# A minibinder against an archaeal RNA 2',3'-cyclic phosphodiesterase

A phenylalanine on one of the target's strands lay at the heart of this site, among arginines and polar loops. The target was the RNA 2',3'-cyclic phosphodiesterase of Candidatus Nanohaloarchaea, possibly a single domain of it, and the binder was a helical protein of 68 residues.

Target sequence: MVRAFSAIDIEKEEVLGKLERYQRNLDLGFSTVSTDKMHITLEFFQDIDQKQISKIQQALESVEIQPFKLELKSVGAFPSEDHIRVIWADVKSEKIYRLYRQSKLHNVSSDNKHNFKPHVTLLRAESVSPGKKAKLKKTIKDHKQTTFGTIEVDKIKLFESSINQKSSTYTEISTHHL

Starting binder: SREERLKELIEEFFEAVERGDRERVYNLAEEISDYMDFNEEGDAFLFILQYQGPDEAAKFLKRVEERL

All structures were modelled, and every verdict on binding came from a prediction of the interface, with nothing measured. Each design was built on, and compared with, the best design so far, whose place it took only if computed binding went up.

## Around the target's Phe44

The first design combined E40N and Q52H, and computed binding went down. The binder's Glu40 had lain against the target's Phe5 and Phe44 while hydrogen bonding to Ser161, Ser168 and Tyr170. The shorter asparagine kept Tyr170 but traded the serines for His39 and Thr41. Binder His52 lost glutamine's bond to the backbone of the target's Asn115. Either change could have been responsible.

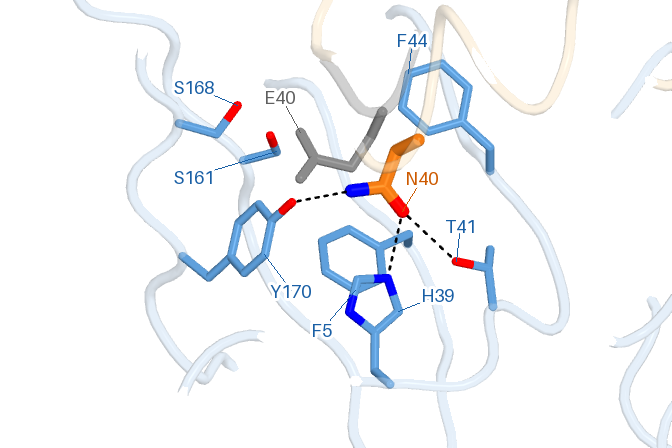
E40N beside the target's Phe44, Ser161, Ser168 and Tyr170, with the old side chain gray, the new one orange and target residues blue. In every panel, a dashed line is a polar contact in that particular model; the text counts only contacts that most of the models share.

With R2Y and F60T, computed binding fell steeply. The binder's Arg2 had sat near the target's like-charged Lys166, and its Phe60 had rested on the target's Phe44 and Gln46. The new complex could not be modelled reliably, so losing that aromatic cover was only a possible cause.

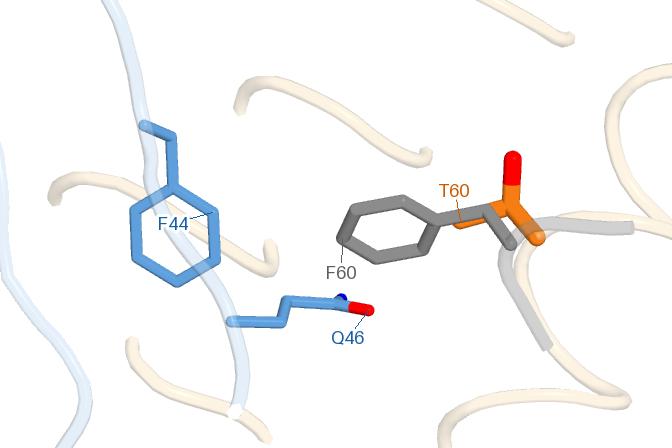
F60T with the target's Phe44 and Gln46.

D43I and A44F left computed binding about level. Isoleucine gave up the binder's salt bridge to the target's Arg124 and leaned on Val86 and Thr121 instead. The new phenylalanine met the target's Phe44, as alanine already had. Added nonpolar contact may have offset the lost charge pair.

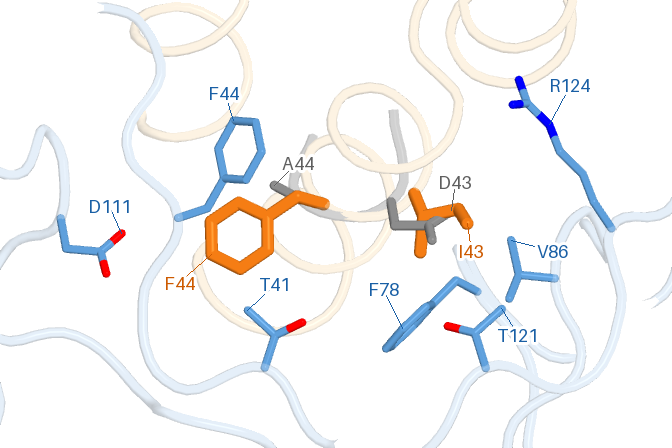
D43I and A44F near the target's Phe44, Val86, Thr121 and Arg124.

## The target's Arg85, Arg124 and neighboring loops

Computed binding dropped with E30D and L46Y. Shortened to aspartate, binder residue 30 still bonded to the target's His83 but no longer touched Arg85. Tyrosine kept leucine's contacts with the target's Pro79 and Arg85 and added a hydrogen bond to the latter, so an extra bond was not enough to carry the pair.

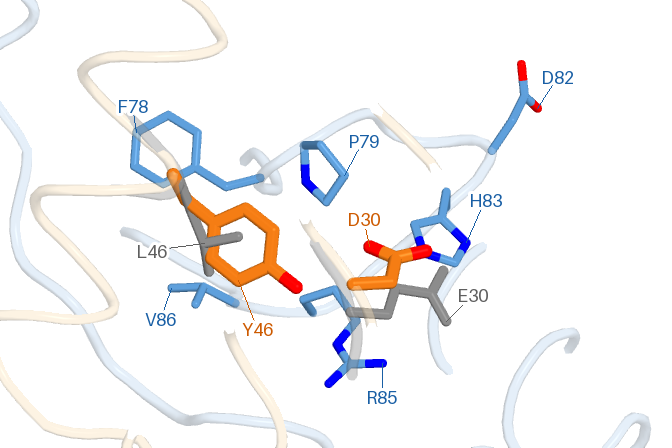
L46Y and E30D by the target's Pro79, His83 and Arg85.

N39Y with Q52N made little difference to computed binding. Tyrosine lay against the target's Arg124, as asparagine had, and its backbone bonded to Ser168. Binder Asn52 kept the bond to the target's Asn115 backbone and added one to His114. Both positions remained uncharged.

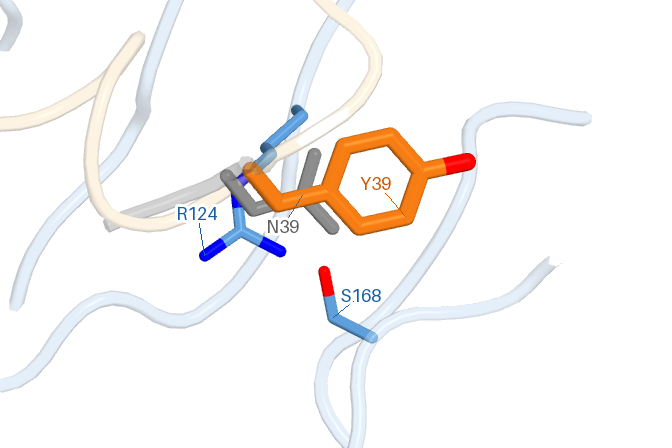
N39Y with the target's Arg124 and Ser168.

After E40I and R63N, computed binding again held steady. Isoleucine kept glutamate's packing on the target's Phe5, Phe44 and Tyr170 but none of its hydrogen bonds. Meanwhile, binder Asn63 added a bond to the target's Gln46, and binder Asp43 gained bonds to His119 and Thr121. Position 40 apparently could do without polar atoms, at least alongside these gains.

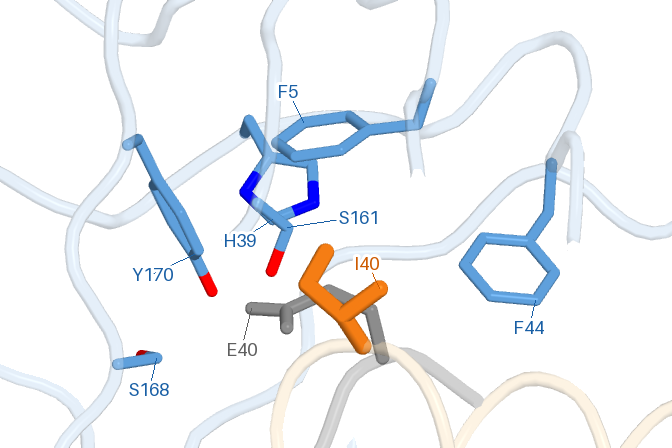
E40I among the target's Phe5, Phe44 and Tyr170.

F38L and R63E sent computed binding down. In the binder's loop, leucine still reached the target's Arg3 and Ile163 but lost phenylalanine's contact with Ser161 and Ser162. Binder Glu63 found no lasting partner where arginine had touched the target's Gln46. The thinner contact at both places plausibly contributed.

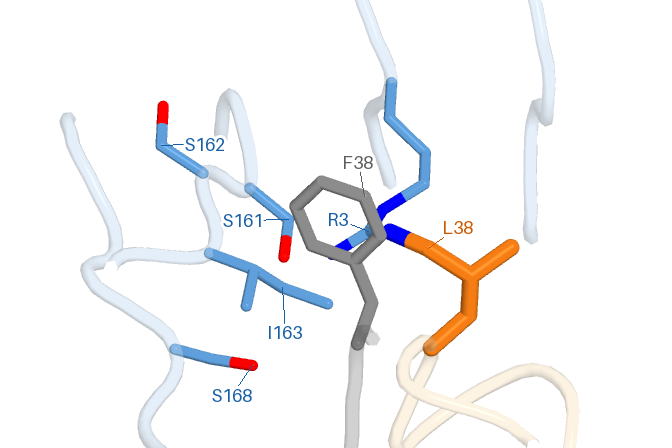
F38L near the target's Arg3, Ser161, Ser162 and Ile163.

A large fall in computed binding followed L49K and Y51V. The binder's Leu49 had only grazed the target's Pro79, while its Tyr51 had lain on Phe78 and Lys117. No dependable model emerged to explain the result. Lysine introduced a charge, and valine is a poor helix former, so either might have unsettled the binder's third helix.

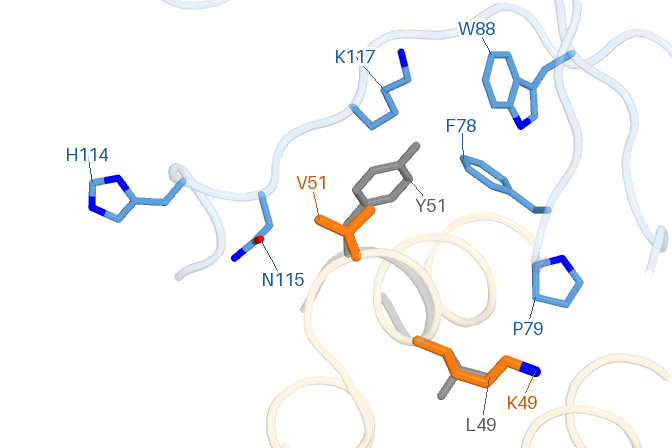
Y51V and L49K near the target's Phe78, Pro79 and Lys117.

N39E and Q52D drove computed binding sharply up. Where asparagine had merely touched the target's Arg124, glutamate formed a salt bridge with it and a hydrogen bond to Tyr170. Binder Asp52 kept the bond to the target's Asn115 backbone and made a further one to that residue. The neutral tyrosine and asparagine had brought no gain here, suggesting that negative charge helped at one or both positions. Both mutations were carried forward.

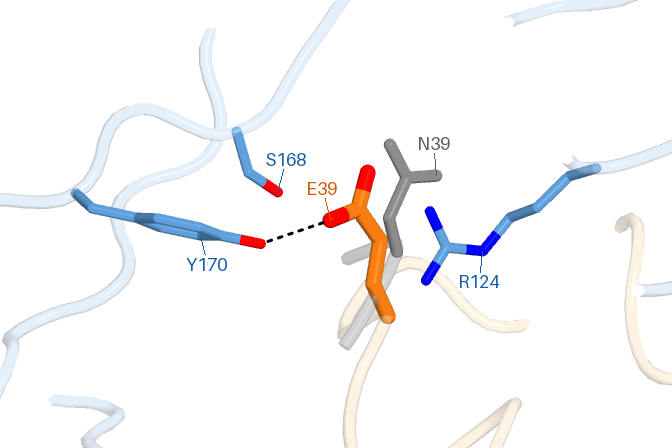
N39E with the target's Arg124, Ser168 and Tyr170.

E41L and the reversion D52Q brought computed binding down from that level. Leucine kept glutamate's contact with the target's Phe44 and added Gln46. Binder Gln52 now only touched the target's His114, having lost the bonds to Asn115, and the binder's Arg63 lost a salt bridge it had acquired with Asp111. This fitted a role for Asp52 without isolating it.

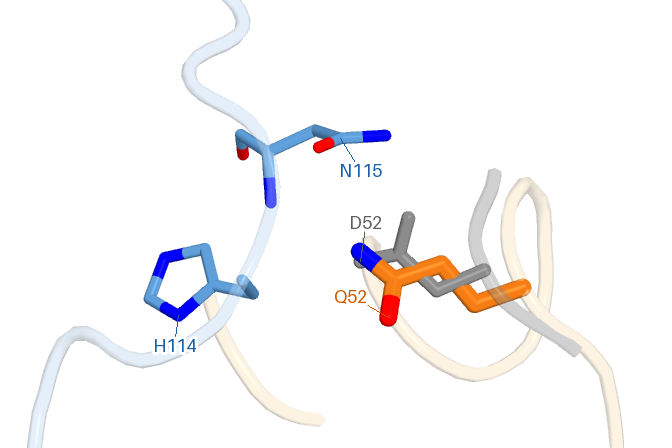
D52Q beside the target's His114 and Asn115.

Computed binding plunged with E39A and L46F. Alanine still touched the target's Arg124 but could form neither the salt bridge nor the bond to Tyr170. Phenylalanine kept leucine's contacts with the target's Phe78, Pro79 and Arg85 and reached Val86 too. The missing carboxylate was a likely cost, though the larger ring may have added to it.

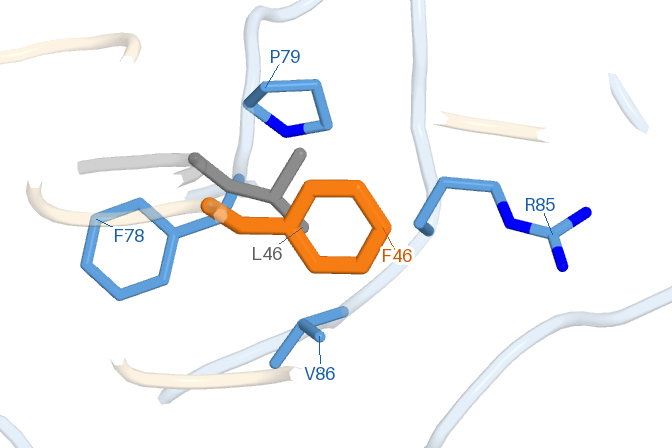
L46F against the target's Phe78, Pro79, Arg85 and Val86.

## The target's Phe78 and the edges of the site

F47M and Y51L raised computed binding. Methionine kept phenylalanine's contact with the target's Phe78 and also reached Lys117. Leucine left tyrosine's place on those residues for Asn115, and the binder's Gln50 gained a bond to the target's Pro79 backbone. Slimmer side chains may have let the helix settle more closely. Unlike the valine tried at position 51, leucine also suits a helix. This pair was kept as well.

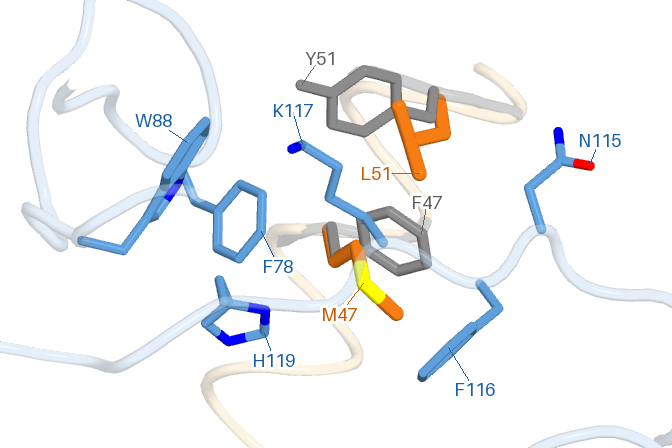
F47M and Y51L by the target's Phe78, Asn115 and Lys117.

Under Q50Y and R63K, computed binding went down a long way. Tyrosine still lay on the target's Phe78 and Pro79 but lost glutamine's hydrogen bonds to the backbone of Ala77 and Pro79. Binder Lys63 touched the target's Gln46 in place of arginine's salt bridge with Asp111. Both positions had lost polar anchors, which probably mattered.

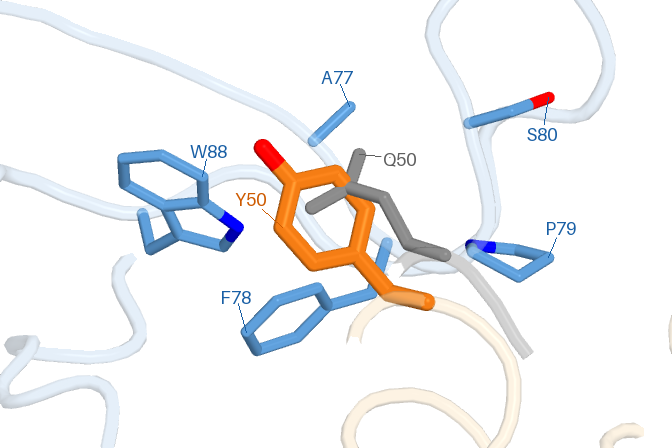
Q50Y with the target's Ala77, Phe78 and Pro79.

D37P together with F60A lowered computed binding. Proline only brushed the target's Ile163, on which aspartate had rested. Alanine made no steady contact where the binder's Phe60 had covered the target's Phe44. As with threonine earlier, removing this ring coincided with a decline, though again alongside another mutation.

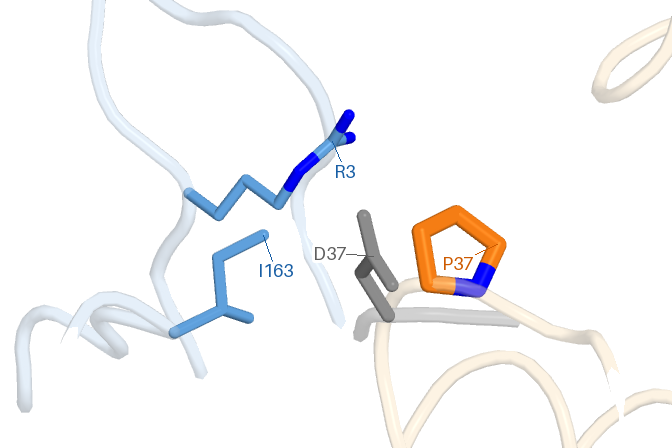
D37P near the target's Arg3 and Ile163.

For E23R and L46F, computed binding was also down. Arginine lost glutamate's hydrogen bond to the target's His83, and the binder's Asn27 let go of that histidine too. Phenylalanine again added contact with the target's Val86. The drop was smaller than when L46F accompanied E39A, consistent with Glu39 being valuable.

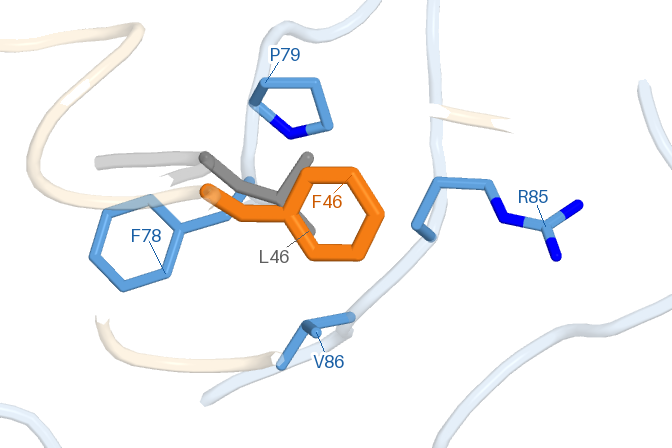
L46F among the target's Phe78, Pro79, Arg85 and Val86.

## The whole interface

The best design overall carried N39E, F47M, Y51L and Q52D. Its computed binding was far above that of the start, and its interface was modelled with confidence.

Final binder: SREERLKELIEEFFEAVERGDRERVYNLAEEISDYMDFEEEGDAFLMILQLDGPDEAAKFLKRVEERL

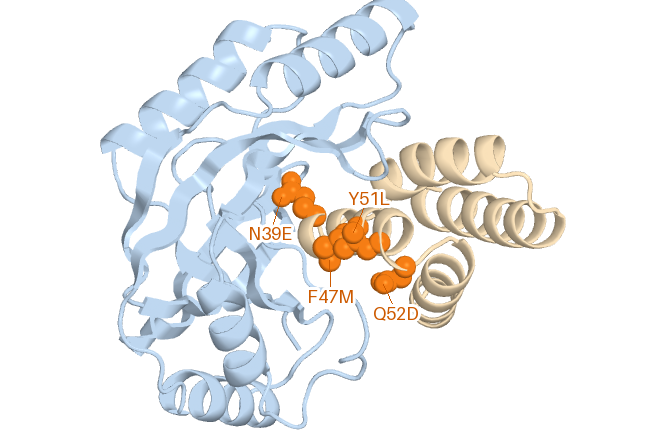
The final complex, with the target pale blue, the binder pale orange and the side chains that differ from the start as orange spheres.

Because mutations always came in pairs, preferences at single positions remained inferences. The predictions favored acidic binder residues facing the target's arginines, most clearly Glu39 at Arg124, with Asp43 beside it and Asp34 at Arg85. They also favored short, acidic Asp52 at the target's Asn115, Gln50 bonding to the backbone at Ala77 and Pro79, and polar partners for His83 at binder positions 23, 27 and 30.

For packing, the predictions favored aliphatic side chains at binder positions 46, 47 and 51, along the target's Phe78 and Asn115, and phenylalanines at 38 and 60 around its Phe44. Binder positions 40, 43, 44 and 63 each tolerated a substitution in some pairing. The changes to avoid, by these predictions, were aromatic rings at 46 or 50, small residues at 60, Lys49 together with Val51, and removal of the carboxylates at 39 and 52.